Interviewer: The target is an acetyltransferase from Phaeocystidibacter marisrubri: MFQAVLKDKPVYILGNSGHAWVVIDSMSVKPVGYLSMGVAEQNPYSLEYMGIETDVDLPVWSEDCQFVAGIGNNRVRRLAANAVRANGGVMTTVIDASARVSSSATISGGSYIGIGARINAFARIGEDCIINTNAIVEHECEVGDGSHIAPAAVLLGAVRVGAGTMIGANSVVKEGVRIGNDVQIGAGSVVLENVPDGETWVGNPARKLNK

The starting binder is a nanobody, numbered sequentially along its chain: QVQLVESGGGLVQAGDSLRLSCAASGRTSSNRLMGWFRQALGKEREFVAVIFTRSGITYYTDSVKGRFTISRDNAKNTVYLQMNSLKPEDTAVYYCARDVRYDSDGYFYEDSVDYWGQGTQVTVSS

Co-folded model of the target and the binder:
């Protein structure tokens, strides 16, 4: 079960830069304003600045409204979404009209399911995730909170991805592989084996980058 | 005015546990983040843990995950840091922090804290 943007409530977006603009273009109900750590230098959608998401004294906390995440950086997105929740706000998921999500899949709040994304049977998508343009999440995959499956990345069946992890664009993860928390998989990688928490792996086949 | 009073520091052996407390008083918080930073001799003050006091959601620096637990008692306006499996590397002055903010990369740093406690020394001998 997932939570989608409701038409009859105002929507506010976290962030107002590149990823936020991608999210806005996928929304059927456009946001009325934005929250961020400061006023955005570019404001192409003419959104009202509502303040910093950690501040307790914002008028939006007393409105019957909803919030969506528009921040590309995994750590910042998760922090900002949790600041909204700490102030009593509801984080809602945006699903692009061209995405296809299996009826047996579940998607938690605060996520973005992008243009052309495919989410298959019994997949479980956590809070504050990005399943980006043309990403494929095959049957029975699990994607932990705050993770980003980048454009055209493919998770084959029963892959498990931890929290806060980045699966780089155009990479593929072999069926059944377990990828830990806070992992970075470089773009174009072929991941054939489990990846421990906190590591960065690149290449075909993917190997740990020593740091 | 805002006052933060830490307690619970001391000298312990490696492997021991300590519990730090921080009682806050004064003006209403401008955000809902409280936490702990620490400063080892000759080093910058570094992030240890924060808690969103209303929701209870927590964040930790990597070196303390699984060993330290931050918690709160909102009725007493107090946060706690339970420190288990202490290592000599944990030796530092521990500072309570209130109205904590994160930077554009999502990191908690010294300059983003509005209010500090006086600090309490934790010393872990091998």
């Amino acid at each position: 079960m997932f939570q989608a943007v409701l038409k009859d409530k105002p929507v506010y977006i976290l962030g107002n830069s590149g990823h936020a603009w991608v999210v806005i273009d996928s929304m059927s109900v456009k946001p009325v304003g934005y929250l961020s750590m400061g006023v955005a230098e570019q404001n192409p959608y003419s959104l009202e600045y509502m303040g910093i998401e950690t501040d307790v004294d914002l008028p939006v906390w007393s409105e019957d409204c909803q919030f969506v995440a528009g921040i590309g950086n995994n750590r910042v997105r998760r922090l900002a979404a949790n600041a909204v929740r700490a102030n009593g706000g509801v984080m809602t998921t945006v699903i692009d009209a061209s995405a296809r999500v299996s009826s047996s899949a579940t998607i938690s709040g605060g996520s973005y399911i992008g243009i052309g994304a495919r989410i298959n049977a019994f997949a479980r998508i956590g809070e504050d995730c990005i399943i980006n343009t043309n990403a494929i999440v095959e049957h029975e995959c699990e994607v932990g909170d705050g993770s980003h499956i980048a454009p055209a990345a493919v998770l084959l069946g029963a892959v498990r991805v931890g929290a806060g992890t980045m699966i780089g664009a155009n990479s593929v993860v072999k069926e059944g592989v377990r990828i830990g928390n806070d992992v970075q998989i470089g773009a174009g990688s072929v991941v054939l084996e489990n990846v421990p928490d906190g590591e960065t792996w690149v290449g075909n086949p993917a190997r740990k980058l020593n740091k | 005015q805002v006052q933060l009073v830490e307690s619970g520091g001391g000298l312990v052996q490696a492997g021991d546990s300590l519990r730090l407390s921080c009682a806050a008083s004064g003006r209403t918080s401008s955000n809902r983040l409280m936490g702990w930073f620490r400063q080892a001799l000759g080093k910058e003050r570094e992030f240890v843990a924060v808690i969103f006091t209303r929701s209870g959601i927590t964040y930790y620096t990597d070196s303390v995950k699984g060993r330290f637990t931050i918690s709160r008692d909102n009725a007493k306006n107090t946060v706690y840091l339970q420190m288990n499996s202490l290592k000599p590397e944990d030796t530092a002055v521990y500072y309570c922090a209130r109205d904590v903010r994160y930077d554009s990369d999502g990191y908690f740093y010294e300059d983003s804290v509005d209010y500090w406690g006086q600090g309490t020394q934790v010393t872990v001998s091998s």

Designer: Every structure and every effect on binding here is computed rather than measured.

Interviewer: What happens in the first round, with L33→Y + F52→M + Y59→S?

Designer: Predicted affinity is lower. In the binder's CDR2, F52 lies against the target's helical N82, A83 and A86, while Y59 rests on target L79 and hydrogen bonds to N82. M52 meets target T54 instead, S59 has no steady partner, and Y33 in CDR1 only grazes the target. The pose shifts, plausibly because two rings that cover the helix are gone.

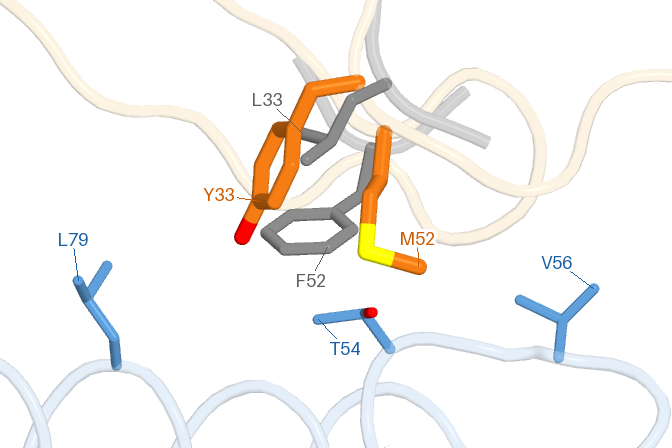
Binder mutations F52→M and L33→Y near target T54, V56 and L79, with the old binder laid onto the new pose, old side chains gray, new ones orange and target residues blue. These views use one predicted model apiece and draw its polar contacts as dashes; the text counts only contacts that most of the models share.

Interviewer: And R54→K + S104→Y + Y107→Q?

Designer: Predicted affinity is essentially unchanged. In CDR3, Y104 gains contact with target M37, while Q107 gives up most of the tyrosine's contact with target R75, so the two may cancel. Binder position 54 stays peripheral with either basic residue. We keep the starting design as the parent sequence.

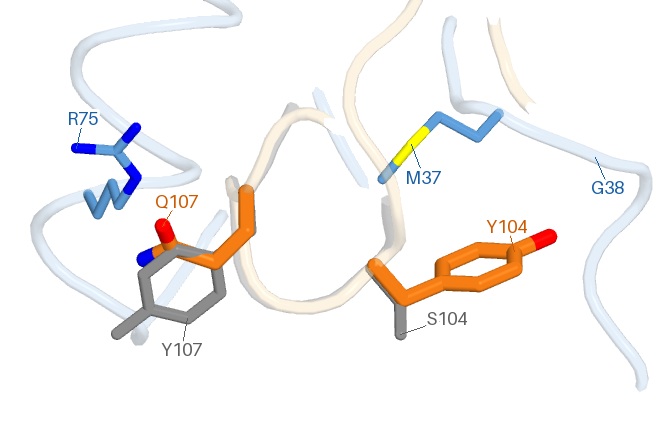
Binder mutations S104→Y and Y107→Q with target M37, G38 and R75.

Interviewer: What about S30→G + R32→L + D114→A?

Designer: These give much higher predicted affinity and become part of the parent sequence. In CDR1, R32 touches target V56 and hydrogen bonds to N87, whereas L32 nestles among target T54, V56, A83, A86 and N87. That largely nonpolar patch seems well suited to leucine. G30 loses a backbone hydrogen bond to target V56, and position 114 has no steady contact before or after. Binder R54 and R101 also pick up target V56 and M37, respectively. Leucine is the likeliest contributor, but it isn't tested alone.

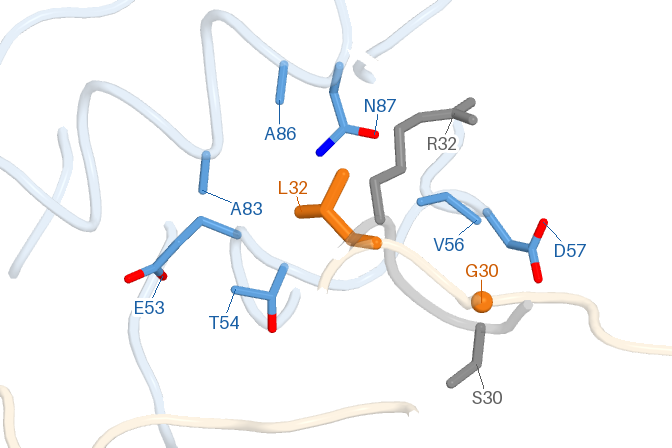
Binder mutations R32→L and S30→G with target T54, V56, A83, A86 and N87.

Interviewer: How does L33→F + Y59→F + Y102→L fare?

Designer: Predicted affinity is far lower, and no reliable binding pose emerges. In the parent, CDR3's Y102 sets its ring against target M37, T54 and L79 and hydrogen bonds to E53. Leucine offers neither the ring nor the hydroxyl. F59 cannot make the tyrosine's hydrogen bond to target N82, and F33 adds bulk at a marginal contact, so the cause could be shared.

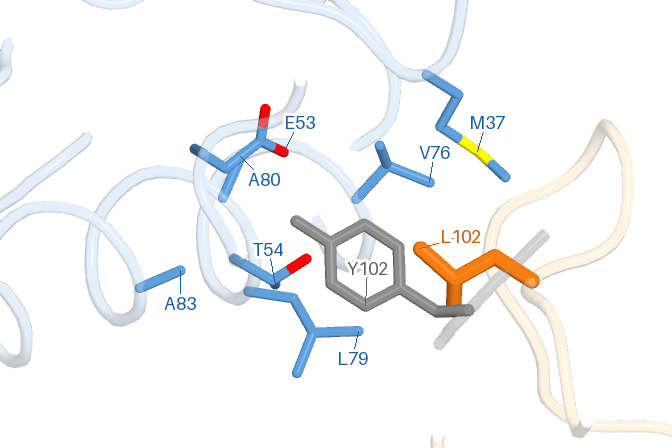
Binder mutation Y102→L with target M37, E53, T54 and L79.

Interviewer: Next is L33→M + S55→V + D105→E.

Designer: Predicted affinity is higher, so all three carry forward. Binder V55 touches target A86 as serine does, and a nonpolar side chain may suit that alanine better. M33 still only brushes target T54, and E105 stays at the fringe of target N73, R75 and V76. Binder L32, R54 and R101 actually lose some packing, so the contacts don't clearly explain the gain.

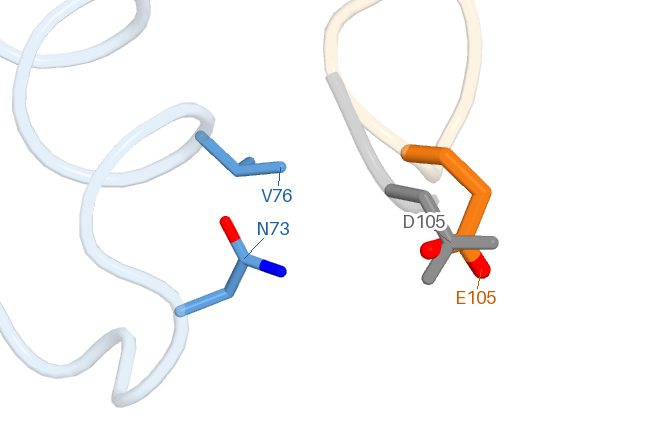
Binder mutation D105→E with target N73 and V76.

Interviewer: What comes of L32→F + R54→Q + E105→R?

Designer: The prediction is for lower affinity. Binder L32 fits against target T54, V56 and A86, but F32 merely skims V56, suggesting that the ring is the wrong shape for this patch. Q54 remains peripheral. R105 puts a positive charge near target R75, which might also hurt, though its contacts stay faint.

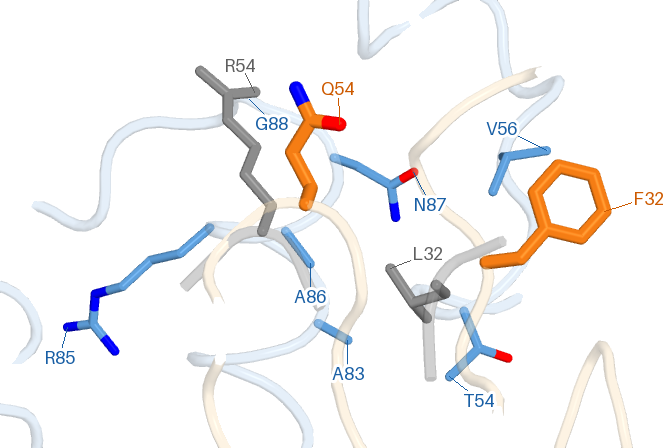
Binder mutations L32→F and R54→Q with target T54, V56, A86 and N87.

Interviewer: And F52→L + V55→Y + Y102→S?

Designer: Predicted affinity falls sharply, with no dependable model of the complex. This removes the binder's F52 ring from target L79, N82, A83 and A86, along with Y102's packing and its hydrogen bond to target E53. It also puts a large tyrosine where valine meets target A86. Losing both central rings is a likely cause.

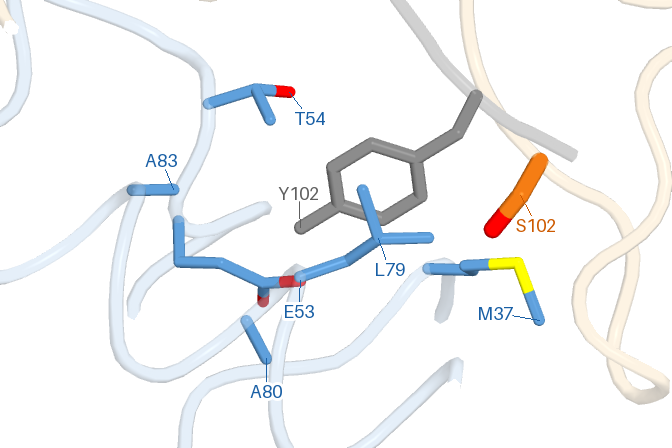
Binder mutation Y102→S with target M37, E53, T54 and L79.

Interviewer: What does G30→Y + Y59→F + R101→N do?

Designer: Predicted affinity stays about level, and the parent sequence stands. Binder Y30 gains contact with target V56 and A86, including a hydrogen bond to the A86 backbone. N101 keeps arginine's contact with target T54 and adds a hydrogen bond. F59 lies against target R78 and L79 but loses the bond to N82. Either the hydroxyl at 59 is dispensable or the other mutations make up for it.

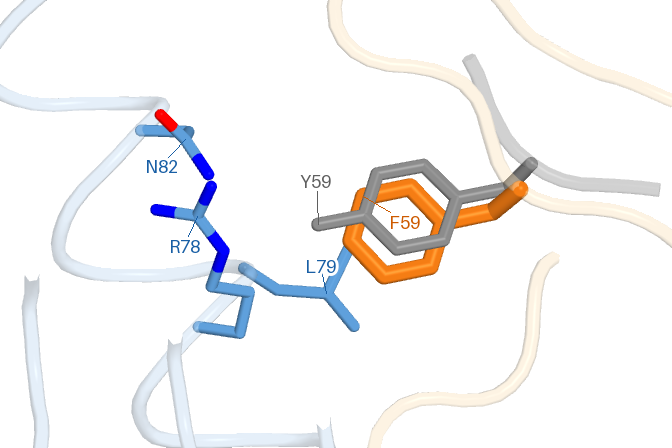
Binder mutation Y59→F with target R78, L79 and N82.

Interviewer: How about L32→I + R54→W + Y59→F?

Designer: Here predicted affinity is much lower, despite a new salt bridge from binder R101 to target D55. I32 keeps target V56 but loses T54 and A86, perhaps because isoleucine branches closer to the backbone than leucine does. W54 hardly reaches target A86, and F59 again lacks the bond to N82. Since F59 also appears in the previous, neutral round, I suspect the other two more.

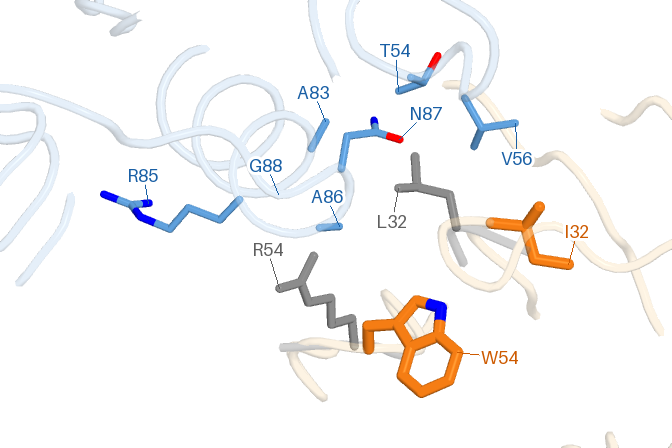
Binder mutations L32→I and R54→W with target T54, V56, A86 and N87.

Interviewer: Then R54→M + G106→S + F108→N?

Designer: A large drop in predicted affinity follows, and the binder can't be placed with confidence. In the parent's CDR3, G106 hydrogen bonds through its backbone to target R75, and F108 covers target L79. Serine could alter the loop's shape, while asparagine is a small, polar substitute for that ring. R54 has only light contacts to lose, around target A86.

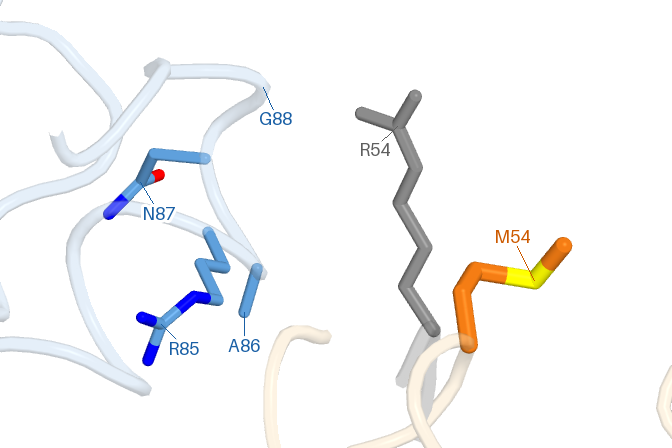
Binder mutation R54→M, laid onto the parent's pose, with target R85, A86, N87 and G88.

Interviewer: What is the result for F52→I + D103→Y + S104→F?

Designer: Far lower predicted affinity, again without a trustworthy pose. Isoleucine is nonpolar, but may not span the target helix from L79 to A86 as binder F52 does. D103 and S104 sit at the edge of target M37, and two large rings there could crowd CDR3. These effects can't be separated.

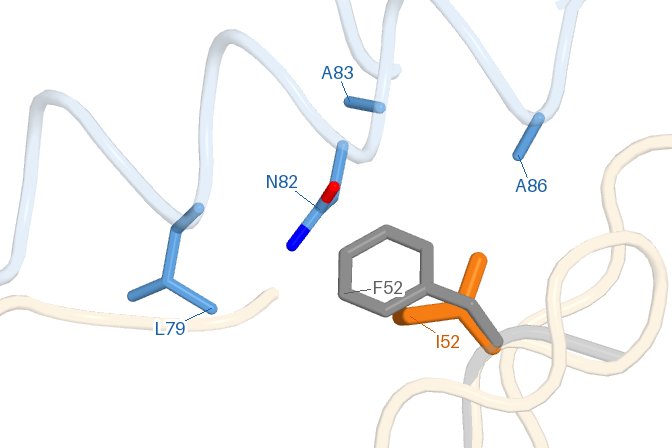
Binder mutation F52→I, laid onto the parent's pose, with target L79, N82, A83 and A86.

Interviewer: And I57→R alone?

Designer: It makes predicted affinity higher and joins the parent sequence. In CDR2, I57 simply leans on target N82. Arginine keeps that contact, adds a hydrogen bond to N82 and reaches target E127 to form a salt bridge. A long, charged side chain seems to suit this polar spot, enough to outweigh the nearby positive charge of target R85 and the loss of binder G106's hydrogen bond to target R75.

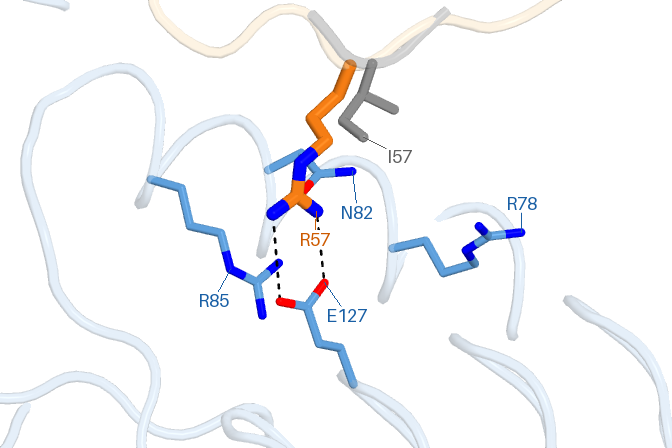
Binder mutation I57→R with target R78, N82, R85 and E127.

Interviewer: What about E105→W?

Designer: Predicted affinity is far lower, and the pose becomes uncertain. Binder E105 only brushes target N73, R75 and V76, so lost contacts don't explain it. Tryptophan may be too bulky for the loop, or a negative charge near target R75 may matter. The latter would fit both the starting aspartate and the decline in the round containing R105.

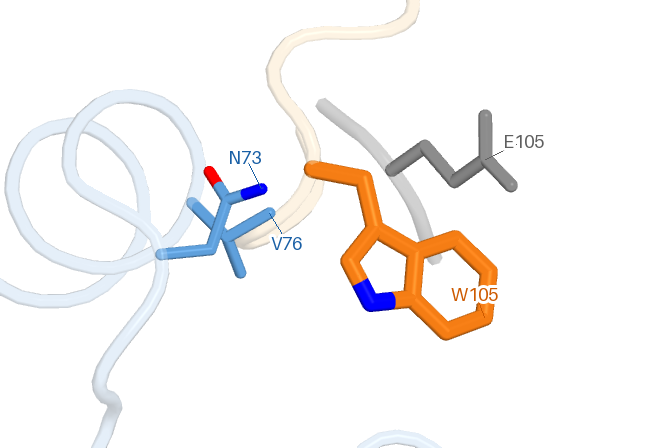
Binder mutation E105→W, laid onto the parent's pose, with target N73 and V76.

Interviewer: How does F52→N + R54→I + Y107→R turn out?

Designer: With these, predicted affinity is much lower and no convincing pose is found. Binder F52's broad contact with the helix is entrusted to a small polar group, and R54, now resting on target A86, is shortened. Y107 lies against target R75 and hydrogen bonds to it, so arginine there could set like charges together. Any of these might contribute.

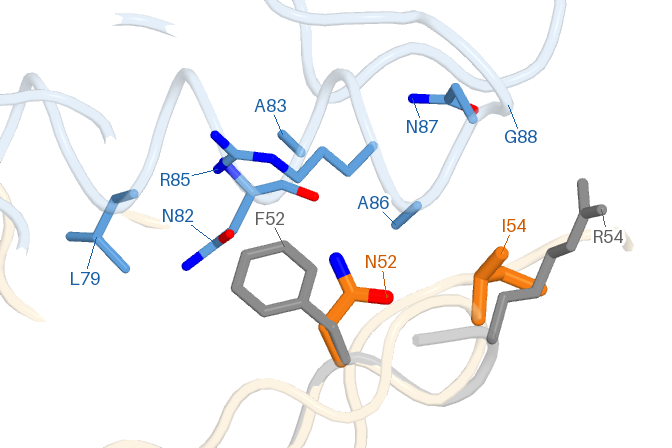
Binder mutations F52→N and R54→I, laid onto the parent's pose, with target L79, N82, A83 and A86.

Interviewer: And F108→N on its own?

Designer: That is enough to make predicted affinity far lower and leave the pose unresolved. Binder F108 meets target L79, as do F52, Y59 and Y102. Asparagine probably leaves a gap in this aromatic cluster, and the ring may also support CDR3. This mutation could account for the earlier drop with R54→M + G106→S + F108→N, though it doesn't show that the other two are harmless.

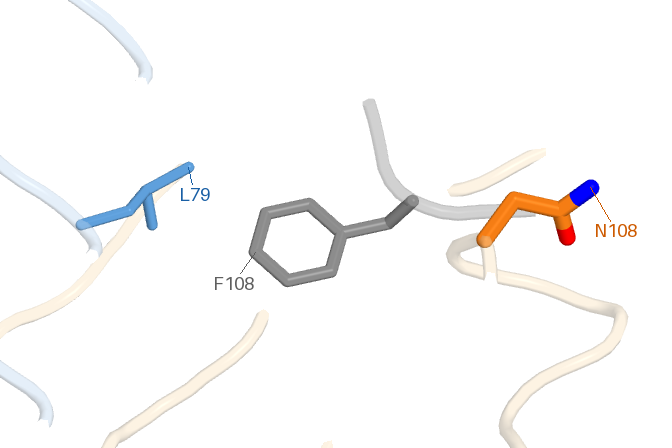
Binder mutation F108→N, laid onto the parent's pose, with target L79.

Interviewer: What happens with G30→D + L32→T + F108→D?

Designer: Predicted affinity comes out much lower, with no credible placement of the binder. D108 replaces the ring on target L79 with a charge, echoing the previous round. T32 is shorter and more polar than the leucine that meets target T54, V56 and A86, and D30 adds a charge where glycine grazes target V56.

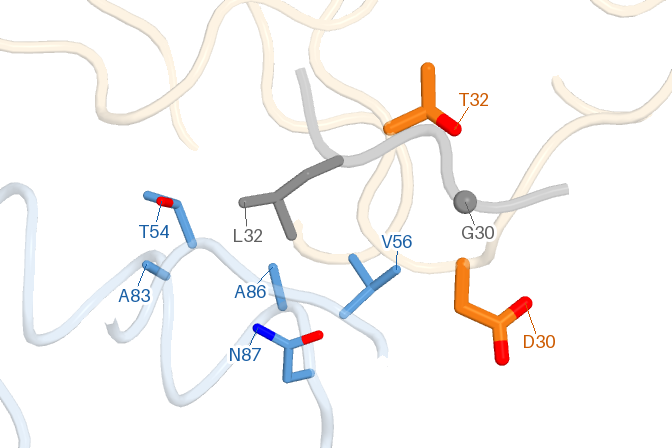
Binder mutations L32→T and G30→D, laid onto the parent's pose, with target T54, V56, A83, A86 and N87.

Interviewer: And F52→D?

Designer: Predicted affinity is lower, and the pose shifts. Of binder F52's contacts with target L79, N82, A83 and A86, aspartate retains just a trace of A86. Binder L32 also slips off target T54 and A86, and new hydrogen bonds from binder G30 and R54 to target V56 and N87 don't compensate. The ring appears to help seat the binder. Still, this drop is milder than most involving position 52, so the accompanying mutations may well matter in those rounds.

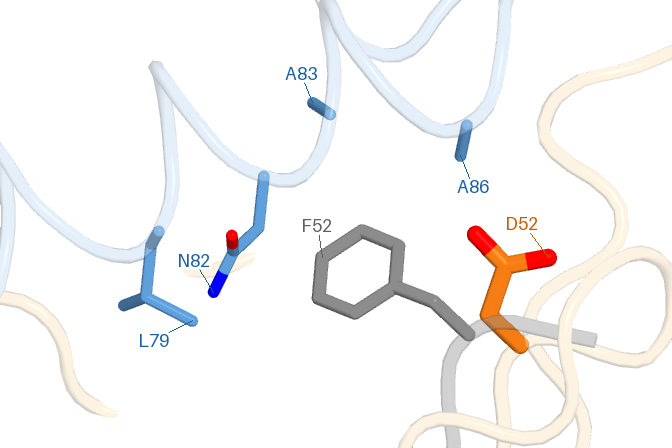
Binder mutation F52→D with target L79, N82, A83 and A86.

Interviewer: Which design is best overall?

Designer: The one carrying S30→G + R32→L + L33→M + S55→V + I57→R + D105→E + D114→A, with a confidently modelled interface and much higher predicted affinity than the start: QVQLVESGGGLVQAGDSLRLSCAASGRTSGNLMMGWFRQALGKEREFVAVIFTRVGRTYYTDSVKGRFTISRDNAKNTVYLQMNSLKPEDTAVYYCARDVRYDSEGYFYEDSVAYWGQGTQVTVSS

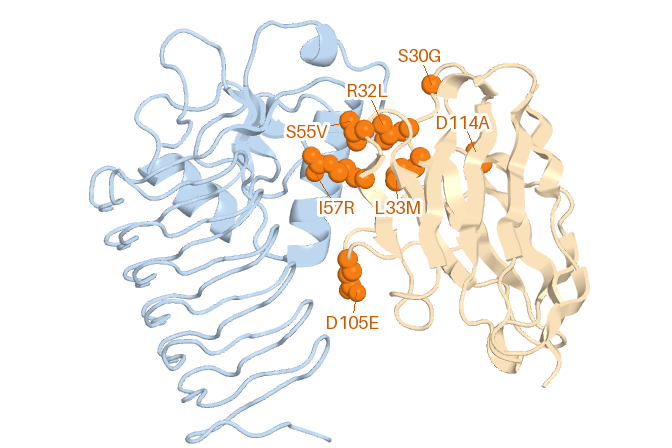
The whole final complex, with the target pale blue, the binder pale orange and side chains that differ from the start as orange spheres.

Interviewer: So what does this target want from a binder?

Designer: The predictions favor aromatic cover for the target helix around L79, A83 and A86. Binder F52 and F108 have the most direct support, from single mutations. Y102 joins them while hydrogen bonding to target E53, and Y59 adds a ring whose hydroxyl may be negotiable. Beside this core, the predictions favor leucine at binder 32 against target T54, V56 and A86, with valine at 55, although neither is tested alone.

At the polar rim, they favor arginine at binder 57, reaching target N82 and E127. The best design also keeps an acidic residue at 105 and Y107 near target R75, and a salt bridge from framework K65 to target D182.

They disfavor small polar or charged replacements for the central rings, tryptophan at 105 and, less certainly, phenylalanine or isoleucine at 32. Extra contacts at the edge don't reliably raise predicted affinity when existing ones are given up for them.